The binder covers a largely helical surface of its target, the PTS family cellobiose porter component IIA from the Terrabacteria group. Small alanine, glycine and serine residues form the middle of this patch, with hydrophobic and charged side chains around them.

Target sequence: MEGIESVAFQIIASVGSARSYYIEAIQAAKQGQIKRAKEMVAEGEKEFIQGHHAHAGLIQKEAANESVHLNLILMHAEDQLMSAEGFKIVAEEFIDAYERFEKLESRLS

Starting nanobody: QLQLVESGGGLVQAGGSMRLSCAASRNDGISFIGWHRQAPGKQRELVAKIDDGGTDYADSVKGRFTISRDNTKNTVYLQMNSLKVEDTAVYYCAAYLSPLGLSYWGQGTQVTVSS

Predicted structure:
């Protein structure tokens, strides 16, 4: 396994975990578990940072005049990194929405 | 959701062998499964992966580690031979699922190699 392929798989696994946390956070918020949902977003951010740190390592190799060969798995890793950033925003917005729904529902009961 | 549970870690002398297991709660939708490790103060690194196309290994473990799977038990194994002190780490099993690109990690199992 090539060194850059190993880094690409590390990025994919880390940001895929971040995305998993963000999606689960939305489900927790939907069930009224607002505090847990916010904690899951924080865990997702920790995983995202791991993937971003691995990505920065590739940038440093290129800046050190080492050739970084582009391939489909590396392109996929870049797409997954961008997607995980988007899912964080979506999760935060849904958590806010469900928190507001809870407040409205408590006024009705 | 996918749950992964690692087992088989512990203390072993340098030159020894150890087999790790990763039990998955299901098998469908998994694009690949990998064993990662994290030594104190270092980043997690992929050491072995397995998918329908075969296996692959990090250079630091080639010839010493073997990844395999038993689909009837939804379990992936990591056979570690000729262990070195630098193999000391927490070993994690991770699964990558498509098409959404979700990943799930186990809680990890400690492997300690003593001289």
């Amino acid at each position: 396994m090539e060194g850059i392929e190993s880094v690409a798989f590390q990025i994919i696994a880390s940001v895929g975990s971040a995305r998993s946390y963000y999606i689960e956070a939305i489900q927790a918020a939907k069930q009224g578990q607002i505090k847990r949902a916010k904690e899951m977003v924080a865990e997702g951010e920790k995983e995202f940072i791991q993937g971003h740190h691995a990505h920065a390592g590739l940038i440093q190799k290129e800046a050190a005049n080492e050739s970084v060969h582009l391939n489909l798995i590396l392109m996929h890793a870049e797409d997954q990194l961008m997607s995980a950033e988007g899912f964080k925003i979506v999760a935060e917005e849904f958590i806010d929405a469900y928190e507001r729904f809870e407040k409205l529902e408590s006024r009705l009961s | 959701q996918l749950q992964l549970v690692e087992s088989g870690g512990g203390l072993v002398q340098a030159g020894g062998s150890m087999r790790l297991s990763c039990a998955a709660s299901r098998n469908d939708g998994i694009s690949f499964i990998g064993w990662h490790r994290q030594a104190p103060g270092k980043q997690r690194e992929l050491v072995a992966k397995i998918d329908d196309g075969g296996t692959d290994y990090a250079d630091s473990v080639k010839g010493r580690f073997t990844i395999s799977r038993d689909n009837t038990k939804n379990t992936v194994y990591l056979q570690m031979n000729s262990l070195k002190v630098e193999d000391t780490a927490v070993y994690y099993c991770a699964a990558y699922l498509s098409p959404l690109g979700l990943s799930y990690w186990g809680q990890g199992t400690q492997v300690t190699v003593s001289s």

Numbering is sequential along each chain rather than by an antibody scheme, and residues belong to the binder unless marked as the target's. At the start, CDR3 lies along target Ile12 to Ser20, CDR1 and CDR2 meet target Phe9, and the framework adds further contacts. All structures and outcomes here are computed predictions, not laboratory measurements. Each variant is made from, and compared with, the working design, the best so far.

## Variant 1: positions 94 and 103

The variant p.Ala94Leu + p.Ser103Ala is predicted to be advantageous. In CDR3, Leu94 reaches target Ala13, which alanine did not steadily touch. Ala103 gives up serine's hydrogen bond to the target Ala13 backbone but keeps its own backbone bonds to target Gly16 and Ser20. Framework Trp105 gains a hydrogen bond to target Glu47. Nonpolar packing may suit this patch, and both substitutions enter the working design.

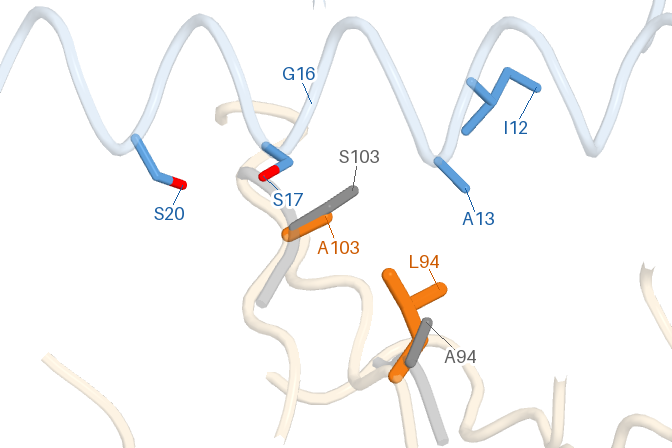
The substitutions p.Ala94Leu + p.Ser103Ala near target Ala13, Gly16 and Ser20, with old side chains gray, new ones orange and target residues blue. In every panel, a dashed line is a polar contact in that particular model; the text follows the consensus of the predictions, so the two can differ.

## Variant 2: positions 56 and 104

With p.Asp56Glu + p.Tyr104Phe, the design comes out behind in the prediction. Glu56 in CDR2 still rests on target Met1 and avoids aspartate's closeness to the like-charged target Glu5. Phe104, like tyrosine, lies against target Ser20. These contacts do not explain the setback.

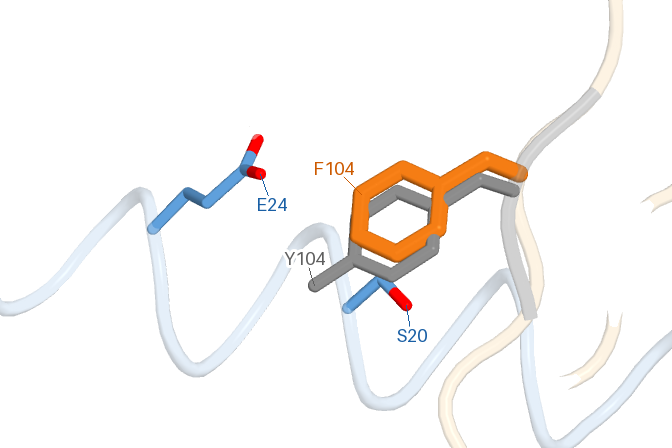
The substitution p.Tyr104Phe beside target Ser20 and Glu24.

## Variant 3: positions 94 and 100

The pair p.Leu94Ala + p.Leu100Gly is predicted to be tolerated, with no clear gain, and is not kept. Packing against target Ala13 and a backbone hydrogen bond to target Arg19 both fade to marginal contacts. New framework hydrogen bonds to target Ser6, Gln10 and Ala13 may compensate.

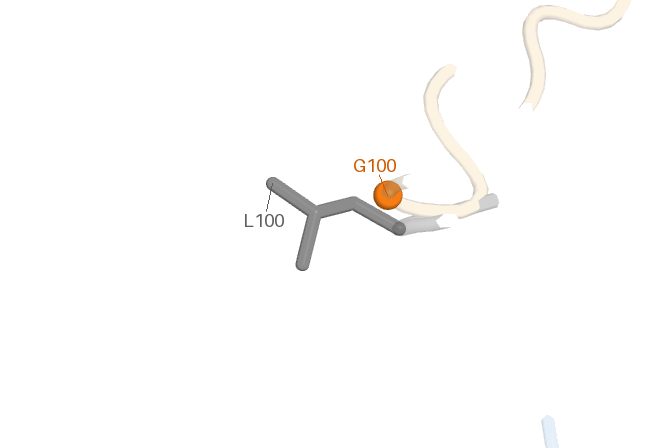
The substitution p.Leu100Gly, with no target residue near enough to draw.

## Variant 4: positions 96 and 103

Introducing p.Tyr96Phe + p.Ala103Asn is expected to reduce affinity sharply. No reliable binding arrangement emerges. Phenylalanine lacks the hydroxyl with which Tyr96 can hydrogen-bond to target His76, and asparagine may crowd the close approach to target Gly16 and Ser17. Either could be responsible.

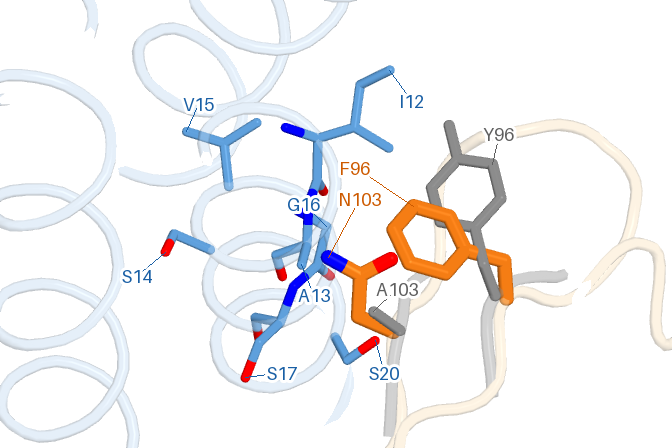
The variant p.Tyr96Phe + p.Ala103Asn laid onto the earlier pose, near target Ile12, Gly16 and Ser17.

## Variant 5: positions 56 and 57

In CDR2, p.Asp56Asn + p.Tyr57Met comes out about level in the prediction, so the working design stands. Both positions keep their contacts with target Met1. Removing the negative charge near target Glu5 brings no evident benefit here, and residue 57 bonds through its backbone, which methionine also supplies.

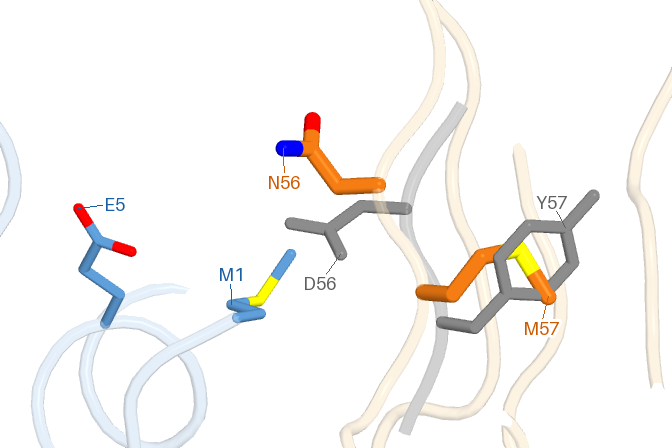
The substitutions p.Asp56Asn + p.Tyr57Met beside target Met1 and Glu5.

## Variant 6: positions 32 and 57

Combining p.Phe32Trp + p.Tyr57Phe gives a better predicted binder, and both are carried forward. Trp32 in CDR1 retains the packing against target Phe9, and Phe57 the backbone bond to target Met1. The Arg44 backbone gains a hydrogen bond to target Gln10, while Lys49 leaves target Met1. Tryptophan's broader ring may cover the hydrophobic patch better, but its effect is not isolated.

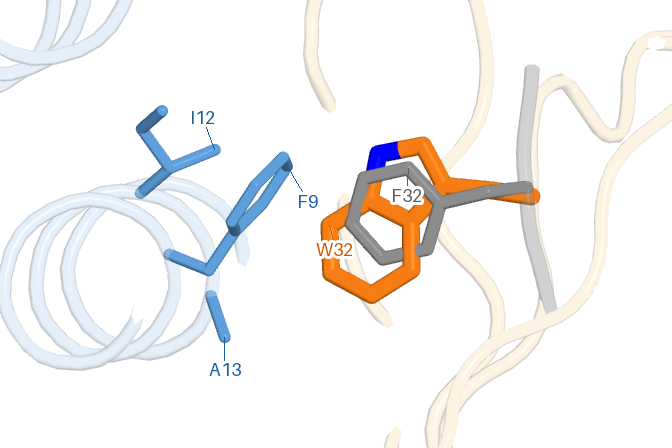
The substitution p.Phe32Trp with target Phe9, Ile12 and Ala13.

## Variant 7: positions 49 and 104

The variant p.Lys49Trp + p.Tyr104Leu is predicted to be severely damaging, and cannot be placed with confidence. In the working design, Lys49 of CDR2 lies against target Phe9 and Tyr104 against target Ser20. A rigid indole may not fit where flexible lysine does, or leucine may replace the flat ring poorly.

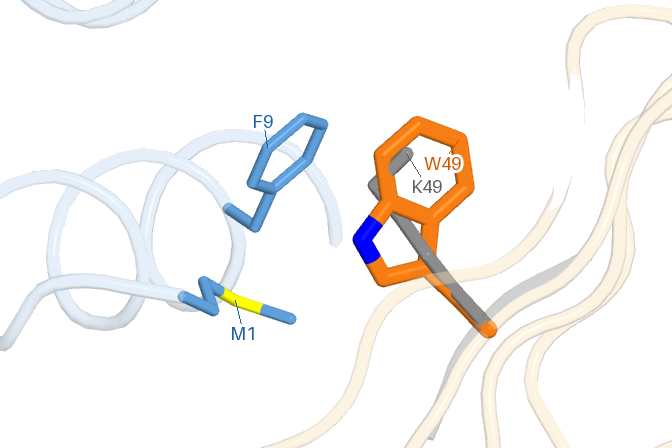
The substitution p.Lys49Trp laid onto the earlier pose, beside target Met1 and Phe9.

## Variant 8: positions 56, 57, 94 and 100

Together, p.Asp56Leu + p.Phe57Tyr + p.Leu94Phe + p.Leu100Tyr make a much poorer predicted binder. Leu56 loses aspartate's hydrogen bond to the target Met1 backbone but reaches target Phe9. The other substituted positions keep their contacts, and Trp105 gains a hydrogen bond to target Ser17. Nothing here accounts for so large a drop.

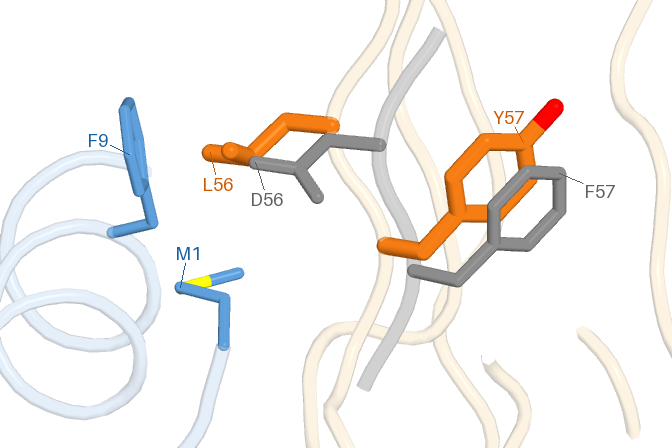
The substitutions p.Asp56Leu + p.Phe57Tyr near target Met1 and Phe9.

## Variant 9: positions 57, 94, 96 and 101

The set p.Phe57Ser + p.Leu94Tyr + p.Tyr96Phe + p.Gly101Ser comes out far behind in the prediction, with its placement uncertain. Previously, Leu94 and Tyr96 touched target Ala13 and Ile12, and the Gly101 backbone bonded to target Arg19. Extra bulk at 94 or the loss of glycine's flexibility might distort CDR3.

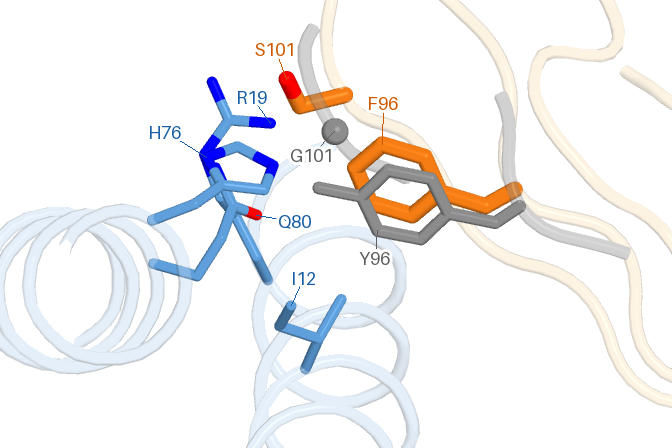
The substitutions p.Tyr96Phe + p.Gly101Ser with target Ile12, Arg19, His76 and Gln80.

## Variant 10: positions 32, 57, 96 and 101

For p.Trp32Tyr + p.Phe57Tyr + p.Tyr96Trp + p.Gly101Ser, affinity is expected to fall greatly. No dependable complex is modelled. The rings that met target Phe9 and Ile12 both change size. As in variant 9, positions 57, 96 and 101 change together, so a shared cause is plausible but unproven.

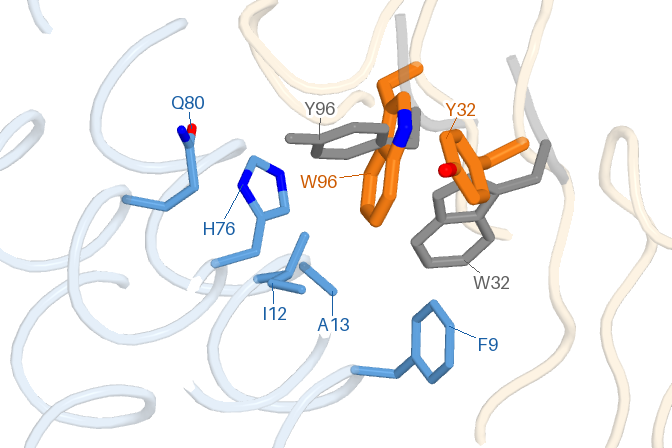
The substitutions p.Trp32Tyr + p.Tyr96Trp laid onto the earlier pose, near target Phe9, Ile12 and His76.

## Variant 11: positions 56, 98, 99 and 102

The set p.Asp56Trp + p.Ser98Leu + p.Pro99Glu + p.Leu102Gln is expected to enhance affinity, and all four join the working design. Residue 56 moves from target Met1 to target Ser6, and Leu46 and Phe57 also release target Met1. Leu98 rests against target His76, where serine had no steady partner, while residue 99 still has none. Gln102 keeps leucine's contact with target Ser20 and trades target Arg19 for Ile23.

Elsewhere, Trp32 gains packing with target Ile12, Tyr96 with target His76, and Tyr104 forms a hydrogen bond to target Glu24. The binder appears to exchange its hold on the target's N-terminus for closer seating on the helices, though no single substitution can be credited.

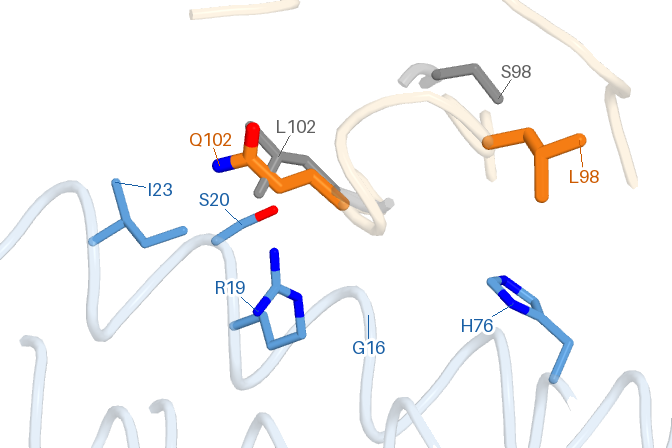
The substitutions p.Ser98Leu + p.Leu102Gln with target Arg19, Ser20, Ile23 and His76.

## Variant 12: positions 98 and 102

With p.Leu98Asp + p.Gln102Leu, the design is a far poorer predicted binder. Asp98 loses hold of target His76, and Leu102 returns from target Ile23 to Arg19. The contacts just gained by Trp32, Tyr96 and Tyr104 disappear too. This suggests that Leu98, Gln102 or both support the wider interface, although the new charge could itself be harmful.

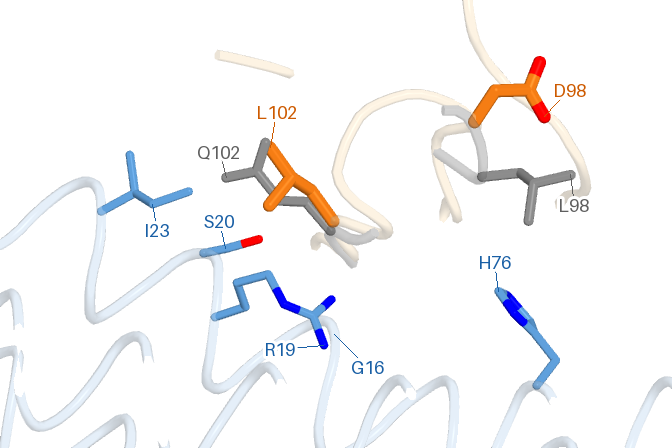
The substitutions p.Leu98Asp + p.Gln102Leu with target Arg19, Ser20, Ile23 and His76.

## Variant 13: positions 49 and 96

The pair p.Lys49Gln + p.Tyr96Gln is predicted to be highly damaging and leaves the binding geometry unresolved. Lys49 had touched target Phe9, while Tyr96 packed against target Ile12 and His76 and hydrogen-bonded to the latter. Glutamine offers hydrogen bonds but probably cannot replace that aromatic surface, and the change at 49 may also contribute.

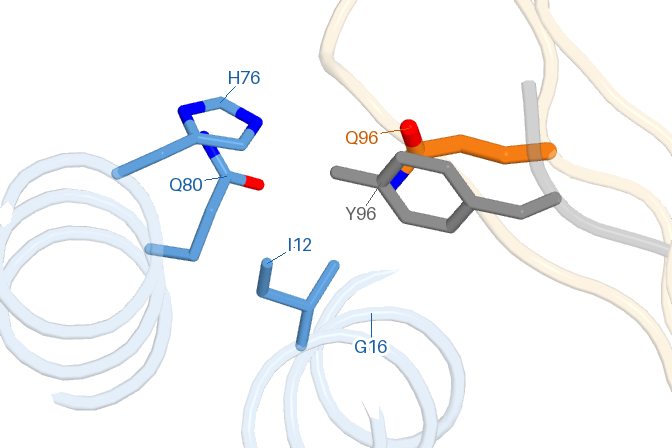
The substitution p.Tyr96Gln among target Ile12, Gly16, His76 and Gln80.

## Variant 14: positions 49 and 58

In CDR2, p.Lys49Asp + p.Ala58Lys comes out far behind in the prediction, without a trustworthy placement. Ala58 had only grazed target Glu2. Aspartate at 49 reverses the charge and shortens the hydrocarbon stretch that lay against target Phe9, a plausible cause that is not tested alone.

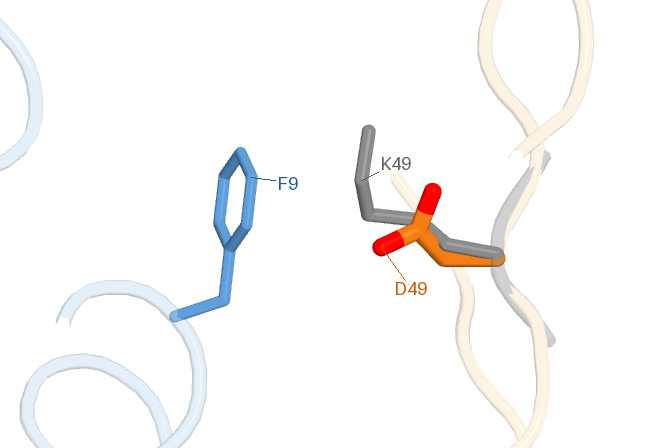
The substitution p.Lys49Asp laid onto the earlier pose, beside target Phe9.

## Variant 15: positions 94, 101, 102 and 103

Combining p.Leu94Ala + p.Gly101Asp + p.Gln102Leu + p.Ala103Val is expected to reduce affinity greatly. No convincing complex results. Residues 101 to 103 had followed the helix closely, with backbone bonds to target Gly16, Arg19 and Ser20. Aspartate and branched valine may be too large for that approach.

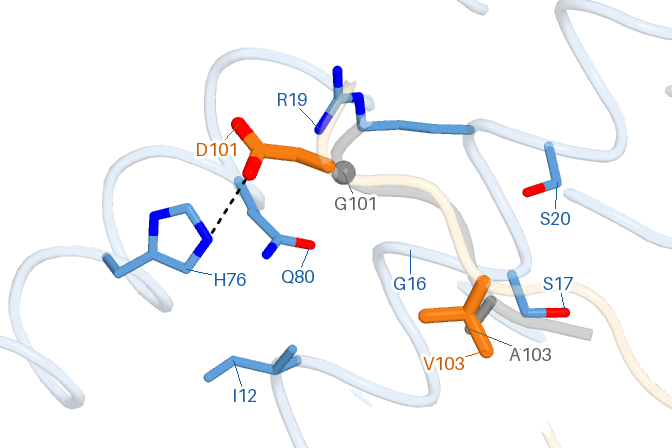
The substitutions p.Gly101Asp + p.Ala103Val near target Gly16, Ser17, Arg19 and Ser20.

## Variant 16: positions 100 and 101

The variant p.Leu100Lys + p.Gly101Glu is predicted to be strongly damaging, and the binder sits differently. Both backbone bonds to target Arg19 vanish. Lys100 finds no stable partner, while Glu101 packs against target His76 and bonds to it through the backbone. These contacts apparently cannot make up for the original loop arrangement.

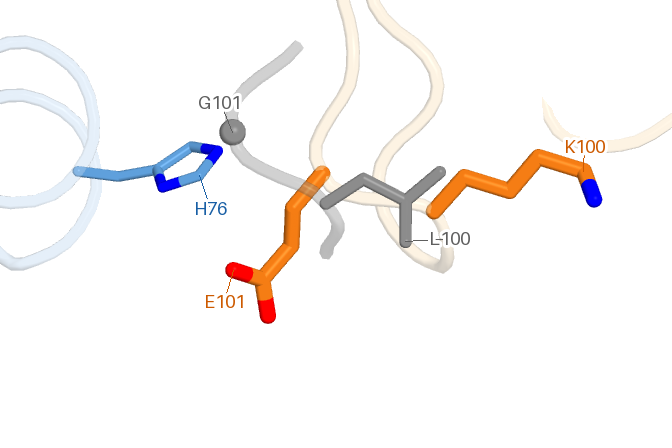
The substitutions p.Leu100Lys + p.Gly101Glu near target His76, with the old binder laid onto the new pose.

## Variant 17: positions 58 and 103

Introducing p.Ala58Asp + p.Ala103Tyr yields a much poorer predicted binder, whose position on the target is uncertain. Tyrosine probably cannot fit where alanine met target Ala13, Gly16 and Ser17, and Asp58 may also repel target Glu2.

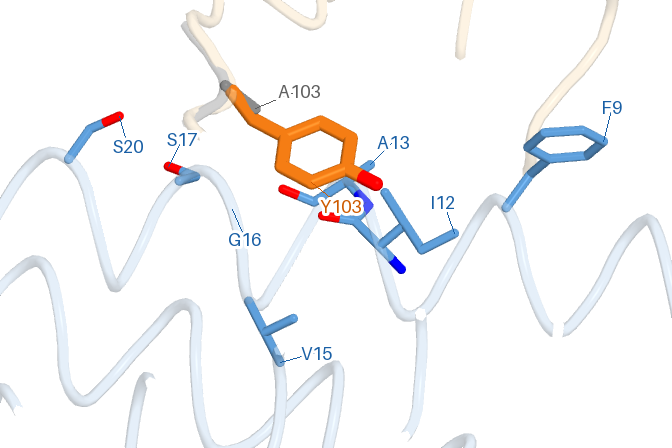
The substitution p.Ala103Tyr laid onto the earlier pose, near target Ala13, Gly16 and Ser17.

## The resulting design

Variant 11 is the best overall and a far better predicted binder than the start, with a moderately confident modelled interface. It carries p.Phe32Trp + p.Asp56Trp + p.Tyr57Phe + p.Ala94Leu + p.Ser98Leu + p.Pro99Glu + p.Leu102Gln + p.Ser103Ala.

Final sequence: QLQLVESGGGLVQAGGSMRLSCAASRNDGISWIGWHRQAPGKQRELVAKIDDGGTWFADSVKGRFTISRDNTKNTVYLQMNSLKVEDTAVYYCLAYLLELGQAYWGQGTQVTVSS

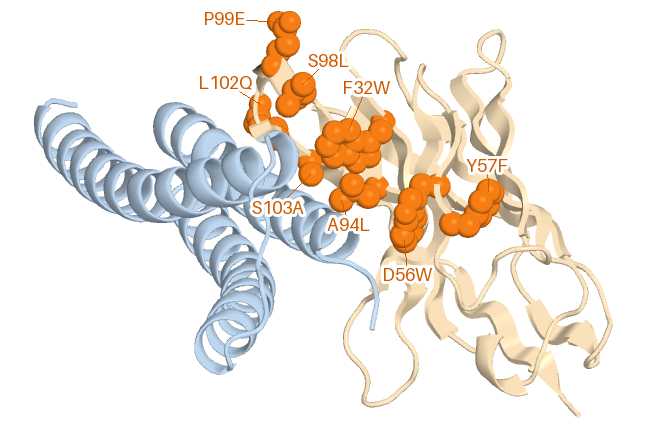
The whole final complex, with the target pale blue, the binder pale orange and side chains that differ from the start as orange spheres.

## What this target wants

Because substitutions always come in groups, preferences at single positions are inferences. The predictions favor small residues where CDR3 hugs the helix: Gly101 and Ala103, whose backbones bond to target Gly16, Arg19 and Ser20. Around them, they favor aromatic and aliphatic packing, with Trp32 and the long chain of Lys49 on target Phe9, Tyr96 on target Ile12 and His76, and Leu98 on target His76.

Polar groups suit the edges, where Gln102 lies by target Ser20 and Ile23, Tyr104 bonds to target Glu24, and the unvaried framework residues Gln43, Arg44 and Trp105 engage target Glu47, Gln50 and His53. Positions 56, 57, 94 and 100 accept some variation. The predictions favor avoiding added bulk at 101 and 103, replacement of Lys49 or Tyr96, and loss of the Leu98 and Gln102 pair.